# Editing a minibinder against a Vibrio aldolase

An arginine projects from a helix of the target, 2,4-dihydroxyhept-2-ene-1,7-dioic acid aldolase from Vibrio, toward a cluster of aspartates on a 66-residue minibinder. Nearby lie histidines, a tyrosine and an acidic patch. Every structure and outcome here comes from computation, with nothing measured in the laboratory.

Target sequence: MGPFATETIIQSEHASKYLTVLCRHFARKVDAKWNETSGTVYFPVGVTTMTVSDEANLLTIQCVSDTKQQLEHQKLIISEHIDTYSRRETIEVCWSND

Starting binder: SEELRRELMSMLGRSAKGAFRAARRIVRKHDIDDDEIIDDILDIPFGGPLAGYAVIQRILEAVDNQ

Co-folded model of the target and the binder:
Amino acid sequence: MGPFATETIIQSEHASKYLTVLCRHFARKVDAKWNETSGTVYFPVGVTTMTVSDEANLLTIQCVSDTKQQLEHQKLIISEHIDTYSRRETIEVCWSND
Amino acid sequence: SEELRRELMSMLGRSAKGAFRAARRIVRKHDIDDDEIIDDILDIPFGGPLAGYAVIQRILEAVDNQ
Repeated sequence: MGPFATETIIQSEHASKYLTVLCRHFARKVDAKWNETSGTVYFPVGVTTMTVSDEANLLTIQCVSDTKQQLEHQKLIISEHIDTYSRRETIEVCWSND
Repeated sequence: SEELRRELMSMLGRSAKGAFRAARRIVRKHDIDDDEIIDDILDIPFGGPLAGYAVIQRILEAVDNQ
């Protein structure tokens, strides 16, 4: 039984930008805290944390939810937002629990 | 520009998900690079029946200011 967790790792030279725009966007609707290398977003359906390694151009996104259904909902939210912001590059979001 | 306006007007009457997908496609097709517009598009499913109209107005304004 929960909590249920997953992660995705995105390799992009724009990793820091994605952390910033995602956290700033979500802060319009929910509680979110971030700096240049890390961020946390508190959704009704769970908690998402993000970490950037500028040296490796990596954005690590981890999601935790109380139920499987909530976790899948959180994954869809993150995937759609990444896809929408990644206008000039192709990013496939692959989650560890897929 | 007339093609863009026609495409944007087609968003009226779509479901929230349909409007979101159409707006995303239109922004990509026309290479509209504005983070505020992207923020508004992502909010369409949460904004009720008038959210699509508000997004149309903002996209038209961005294009007209070029």

All edits are to the binder. Each mutant is built on and compared with the current lead, initially the starting design.

## Phenylalanine 20 to tyrosine, arginine 24 to tryptophan, aspartate 35 to proline

What happens when Phe20, against target Glu80, changes along with Arg24, paired with target Glu80 and Asp83, and Asp35, paired with target Arg87? Predicted binding is reduced, and the pose is uncertain. Lost charge pairing is a plausible cause.

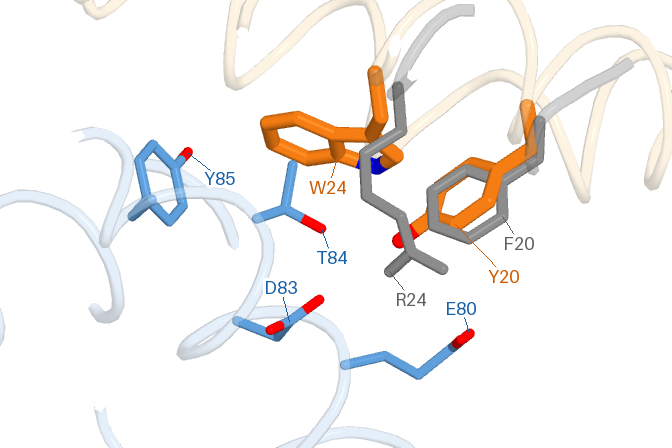
Binder Tyr20 and Trp24 near target Glu80, Asp83 and Thr84, with old side chains gray, new ones orange and target residues blue. Each close-up shows one of several predicted models, with close polar atoms joined by dashes; the text follows the consensus of the predictions, so the two can differ.

## Aspartate 33 to glutamate, aspartate 39 to asparagine

Loop residue Asp33 pairs with target Arg87 and Arg88, while Asp39 bonds to target His25, Arg28 and Tyr85. Are close relatives interchangeable here? The mutant comes out behind in the prediction, with no reliable pose. Either change could upset the polar geometry.

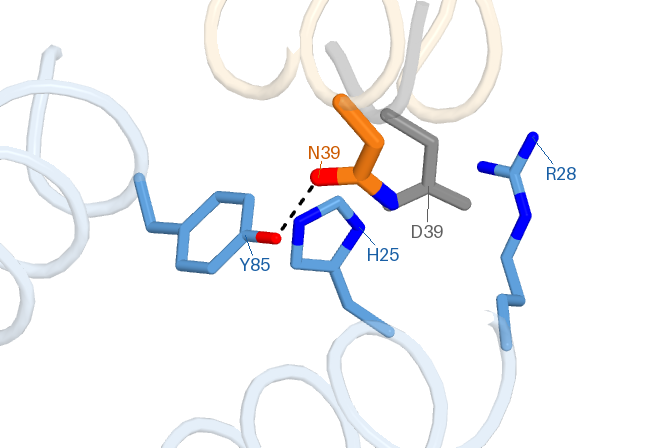
Aspartate 39 to asparagine, beside target His25, Arg28 and Tyr85.

## Aspartate 39 to serine

How does a smaller, neutral residue fare at that same second-helix position? It is predicted to improve binding, and Ser39 is carried forward. Its hydrogen bonds reach target His25 and Arg28, while binder Glu36 picks up a salt bridge to that arginine. A compact hydroxyl probably fits this spot more easily than a carboxylate.

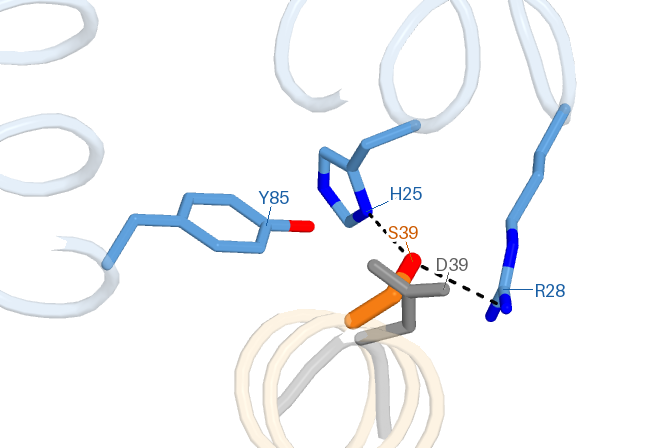
Aspartate 39 to serine, beside target His25, Arg28 and Tyr85.

## Phenylalanine 20 to threonine, arginine 24 to asparagine, isoleucine 32 to tyrosine

Phe20 and Arg24 face target Glu80 and Asp83, and the Ile32 backbone bonds to target Arg87. What follows from replacing all three? Predicted affinity decreases sharply, leaving no dependable pose. The shorter residues on the first helix may fall short of the acidic patch.

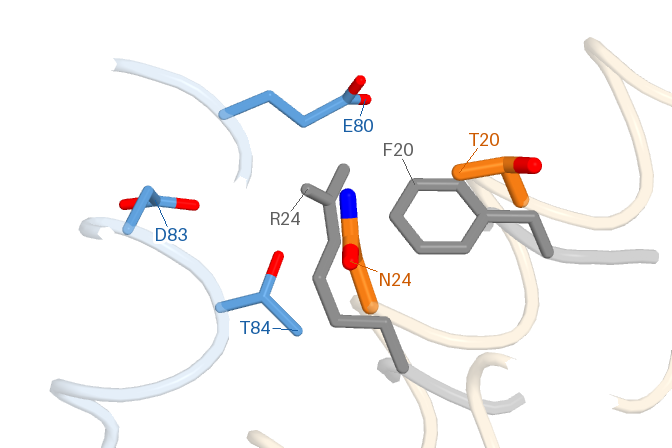
Binder Thr20 and Asn24 near target Glu80, Asp83 and Thr84.

## Serine 39 to valine, leucine 42 to aspartate

Ser39 bonds to target His25 and Arg28, and Leu42 nestles among target His25, His81, Thr84 and Tyr85. Can polar and nonpolar trade places? The mutant is predicted to bind far more weakly and cannot be placed reliably. Valine lacks a hydroxyl, and burying aspartate is probably costly.

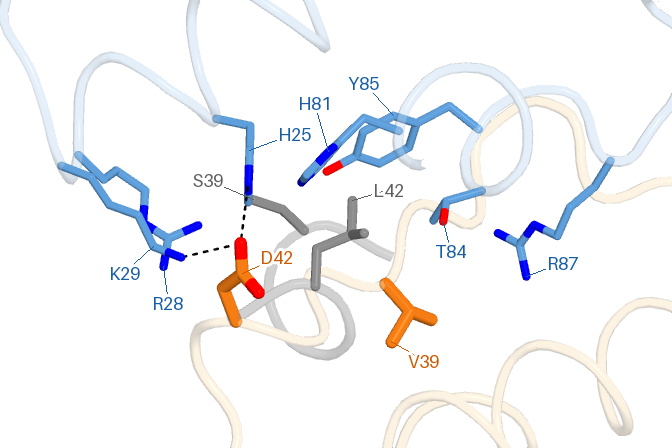
Binder Val39 and Asp42 near target His25, Arg28, His81 and Tyr85.

## Glycine 13 to tyrosine

What does a ring do at Gly13, a first-helix position without lasting target contact? Predicted binding is essentially unchanged, so glycine stays. The tyrosine finds no steady partner either, which may explain the indifference.

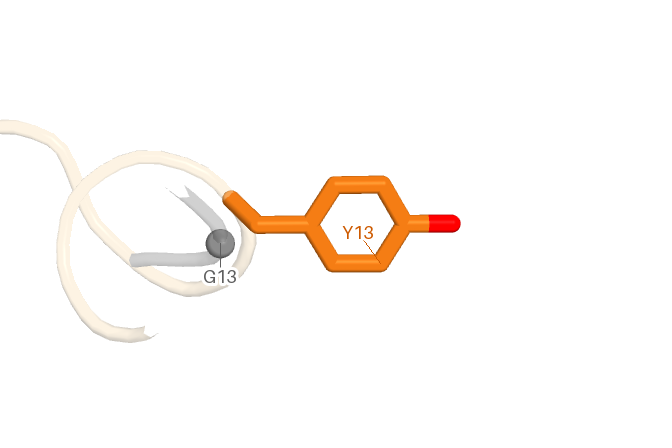
Glycine 13 to tyrosine, with no target residue close enough to draw.

## Serine 39 to proline, aspartate 40 to asparagine

Both Ser39 and Asp40 engage target Arg28, by hydrogen bond and salt bridge respectively. How does the pair respond to editing? It comes out far behind in the prediction, its pose unresolved. Proline may distort the helix, and asparagine gives up the charge.

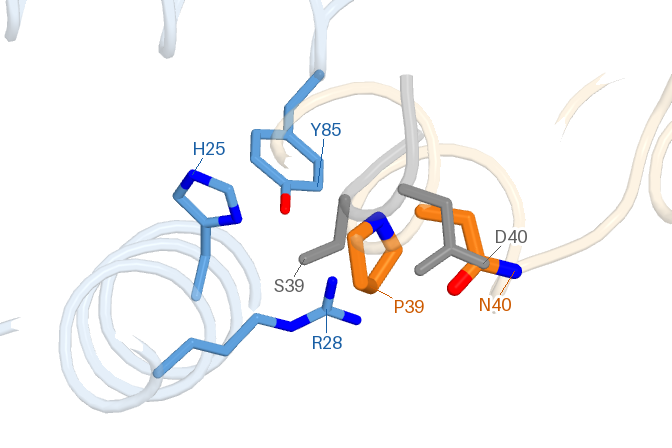
Binder Pro39 and Asn40 near target His25, Arg28 and Tyr85.

## Phenylalanine 20 to tryptophan, arginine 28 to alanine, leucine 42 to phenylalanine

Phe20 leans on target Glu80, binder Arg28 holds target Asp83, and Leu42 sits by target His81 and Tyr85. What comes of enlarging the hydrophobic pair while trimming the arginine? Predicted binding is greatly reduced, with no trustworthy pose. Crowding, lost polar contacts or both could be responsible.

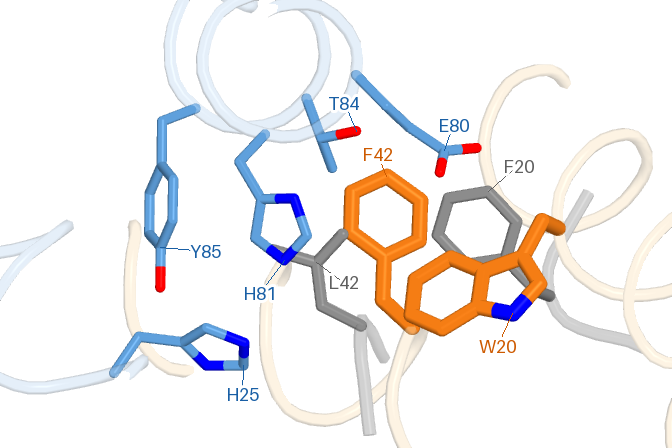
Binder Trp20 and Phe42 near target Glu80, His81 and Tyr85.

## Serine 10 to aspartate, aspartate 43 to serine

Ser10 has no steady partner, while Asp43 forms a salt bridge with target Arg28. What does relocating the negative charge do? Predicted affinity increases greatly, and both edits join the current lead.

Asp10 makes no lasting contact, and Ser43 only grazes target His25 and Arg28. Elsewhere, binder Lys17 and Phe20 gain packing against target Leu76 and His81, though binder Arg24 and Glu36 lose salt bridges. Thinning the acidic cluster may let the binder settle differently, but neither edit is tested alone.

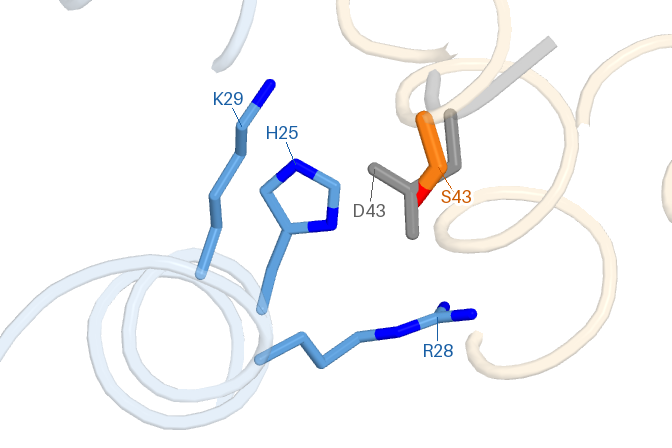
Aspartate 43 to serine, beside target His25, Arg28 and Lys29.

## Glutamate 36 to aspartate, glycine 47 to aspartate

Glu36 now pairs with target Arg24, and Gly47 brushes target Lys29. How do two aspartates compare? The prediction is about level, and neither is kept. Asp47 forms a salt bridge with the lysine, but the shorter Asp36 scarcely reaches the arginine, so gain and loss may cancel.

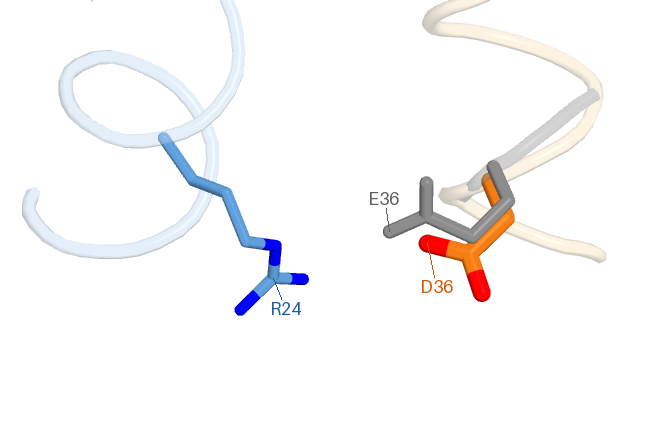
Glutamate 36 to aspartate, beside target Arg24.

## Valine 27 to alanine, phenylalanine 46 to tyrosine, glycine 47 to alanine

Val27 rests on target Thr84 and Arg87, Phe46 on target Lys29 and His81, and Gly47 lies near that lysine. Do small changes matter here? Together they are predicted to impair binding severely, and no firm pose emerges. Alanine 27 may leave a gap, or the tyrosine hydroxyl may lack room.

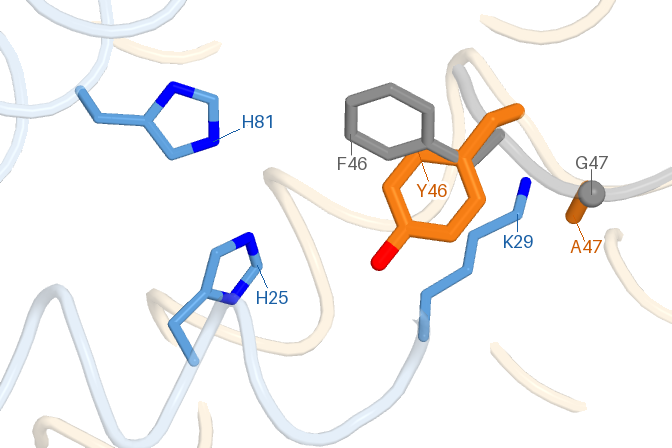
Binder Tyr46 and Ala47 near target His25, Lys29 and His81.

## Valine 27 to phenylalanine, serine 39 to glutamate, glycine 47 to glutamine

What if Val27, Ser39 and Gly47, facing target Thr84, His25 and Lys29 respectively, all grow? The mutant falls far behind in the prediction, with its placement in doubt. Crowding seems likely, though it cannot be traced to one position.

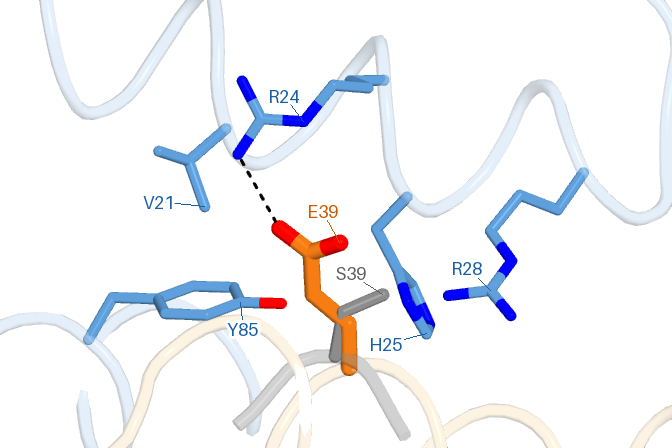
Serine 39 to glutamate, near target Arg24, His25, Arg28 and Tyr85.

## Isoleucine 32 to phenylalanine, aspartate 33 to threonine, serine 39 to threonine

Ile32 and Asp33 hold the target loop at Arg87 and Arg88, and Ser39 bonds to target His25 and Arg28. How do these replacements fare? Predicted affinity drops steeply, and the pose is unclear. The loop loses its paired charge, while threonine 39 keeps a hydroxyl but adds a possibly awkward branch.

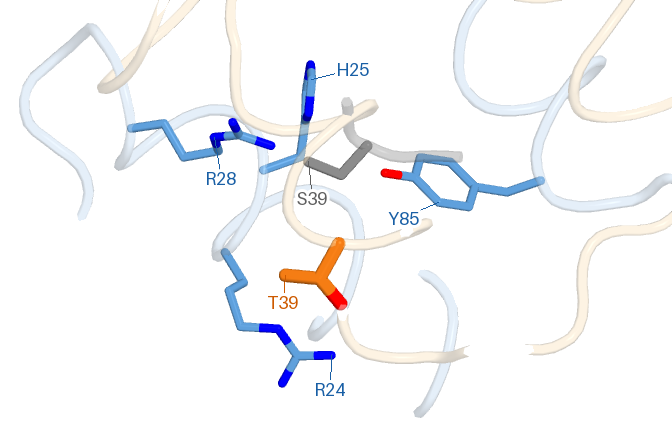
Serine 39 to threonine, near target His25, Arg28 and Tyr85.

## Glycine 13 to tyrosine, with Asp10 and Ser43 present

Gly13 still has no steady partner. What does tyrosine do in this background? Now the mutant is predicted to bind much more weakly. The ring packs against target Glu72, His73 and Leu76, while binder Val27 and Arg28 lose contact with target Arg87. It may tilt the helix in this setting: added contacts need not mean a better design.

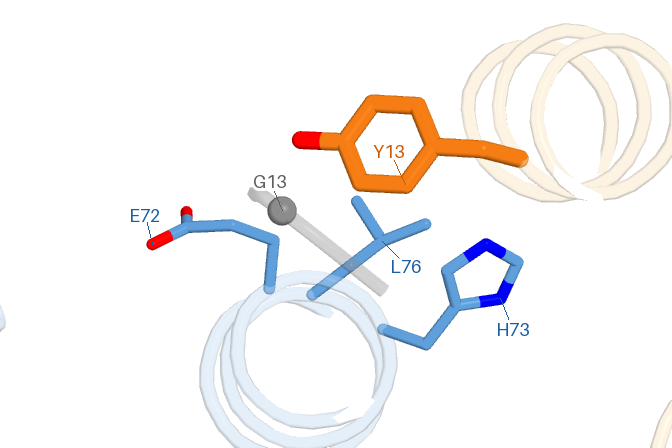
Glycine 13 to tyrosine, near target Glu72, His73 and Leu76.

## Serine 15 to alanine, glycine 47 to aspartate, proline 49 to tyrosine

Ser15 and Pro49 lack steady target contacts, and Gly47 just skims target Lys29. What do these edits bring? Predicted binding is greatly improved, and all three are carried forward.

Tyr49 hydrogen-bonds to target His73 and packs against it and target Ile77. Asp47 pairs with target Lys29, Ala15 stays out of contact, and binder Arg6 and Met9 reach target Gln69. The interface widens, and replacing proline and serine may steady the helices, but individual contributions remain unknown.

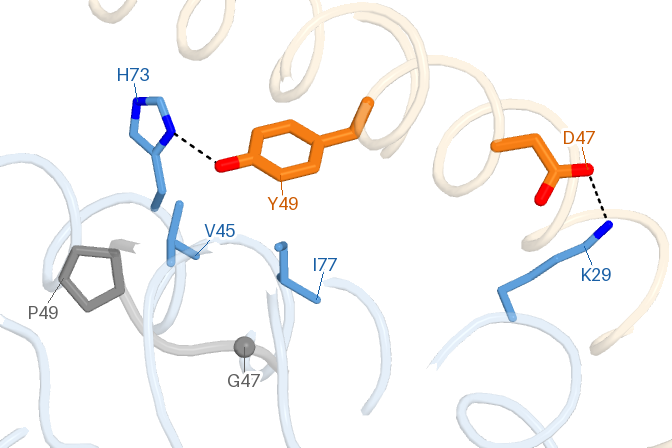
Binder Asp47 and Tyr49 near target Lys29, His73 and Ile77.

## Tyrosine 53 to phenylalanine

Tyr53 lies against target Pro44 and Val45. Does its hydroxyl matter? Predicted affinity holds steady, and tyrosine stays. Phenylalanine packs against the same residues, suggesting that the hydroxyl adds little.

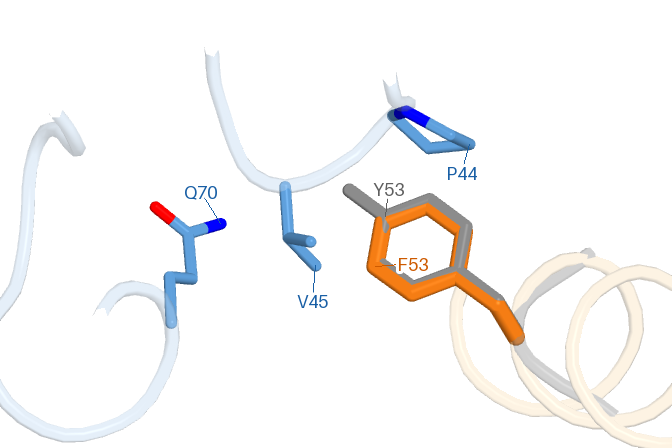
Tyrosine 53 to phenylalanine, beside target Pro44 and Val45.

## Arginine 24 to lysine, isoleucine 32 to tryptophan

Binder Arg24 pairs with target Glu80 and Asp83, while Ile32 hardly meets target Arg87. What changes with lysine and tryptophan? Predicted binding is about the same, so neither is adopted. Lysine preserves the salt bridges, suggesting that positive charge is what counts. The Trp32 backbone bonds to target Arg87 and Arg88, but binder Asp33 loses its pairing with the former.

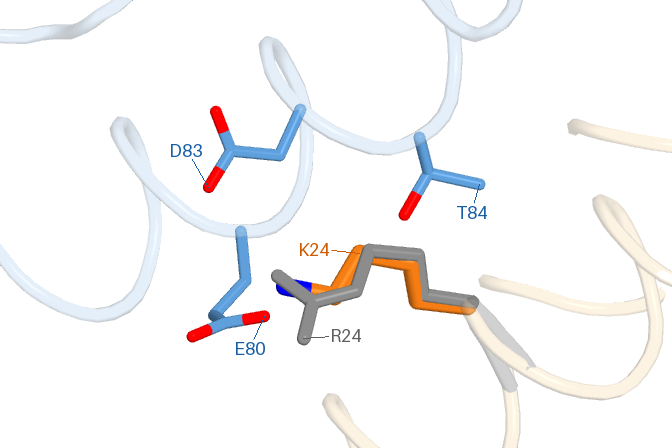
Binder arginine 24 to lysine, beside target Glu80, Asp83 and Thr84.

## Aspartate 35 to glutamate, leucine 50 to isoleucine

Asp35 pairs with target Lys17 and Arg87, and Leu50 touches target Lys29, Val30 and Pro44. How do similar side chains perform? The prediction barely moves, and the current lead stands. Glu35 switches to target Arg24 and Ile50 keeps the same neighbors, so equivalent contacts probably compensate.

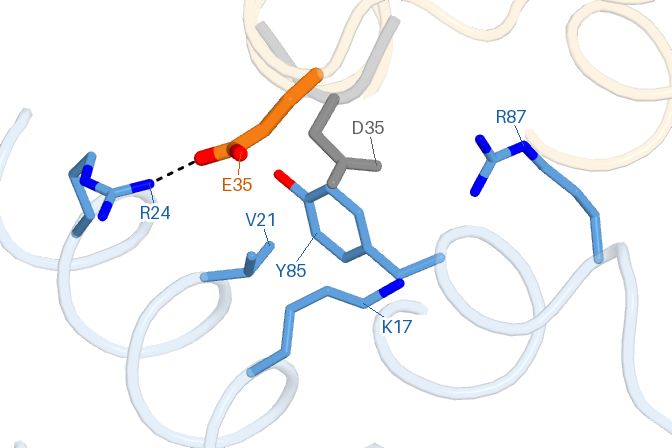
Aspartate 35 to glutamate, near target Lys17, Arg24 and Arg87.

## Arginine 6 to leucine, arginine 28 to tyrosine, tyrosine 53 to methionine

The Arg6 backbone bonds to target Gln69, binder Arg28 bonds to the backbone of target Asp83, and Tyr53 covers target Pro44 and Val45. Does different chemistry matter here? Predicted binding is effectively unchanged, and the edits are left out. Both hydrogen bonds survive, Tyr28 packs on target Arg87, and Met53 retains target Val45, which may explain the tolerance.

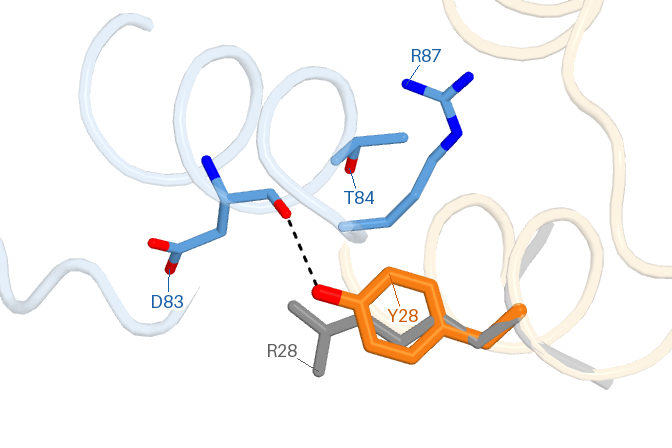
Binder arginine 28 to tyrosine, near target Asp83, Thr84 and Arg87.

## What this target wants from a binder

The best design carries Asp10, Ala15, Ser39, Ser43, Asp47 and Tyr49. It is predicted to bind far more tightly than the start, with a confidently modelled interface.

Final binder: SEELRRELMDMLGRAAKGAFRAARRIVRKHDIDDDEIISDILSIPFDGYLAGYAVIQRILEAVDNQ

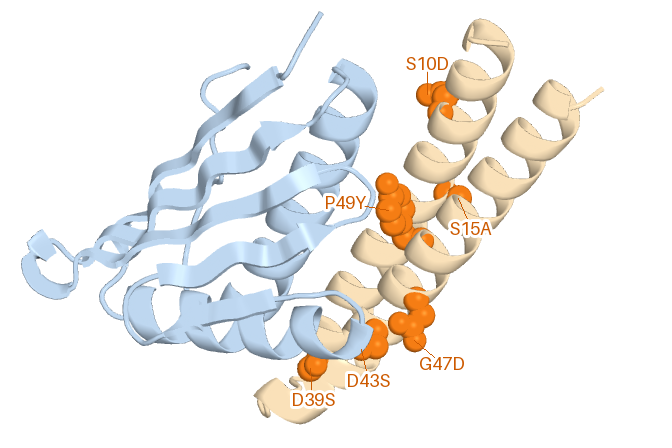
The final complex, with the target pale blue, the binder pale orange and side chains that differ from the start as orange spheres.

The predictions favor a hydrophobic center, with binder Phe20, Leu42 and Phe46 around target His81. Tyr49 extends it toward target His73 and Ile77, and nonpolar bulk at binder positions 50 and 53 covers target Pro44 and Val45.

Around that center, they favor complementary charges: arginine or lysine at binder position 24 for target Glu80 and Asp83, and acids at binder positions 33, 35, 40 and 47 for the target's arginines and lysines. Facing target His25 and Arg28, they favor small, polar serines at binder positions 39 and 43 over a dense row of aspartates.

The predictions argue against tyrosine at binder position 13 once Asp10 and Ser43 are present. More tentatively, since these edits come in groups, they discourage bulk, branching or proline at 39, charge or a ring at 42, resizing Phe20 or Val27, and removing the charges at 24, 33 or 40.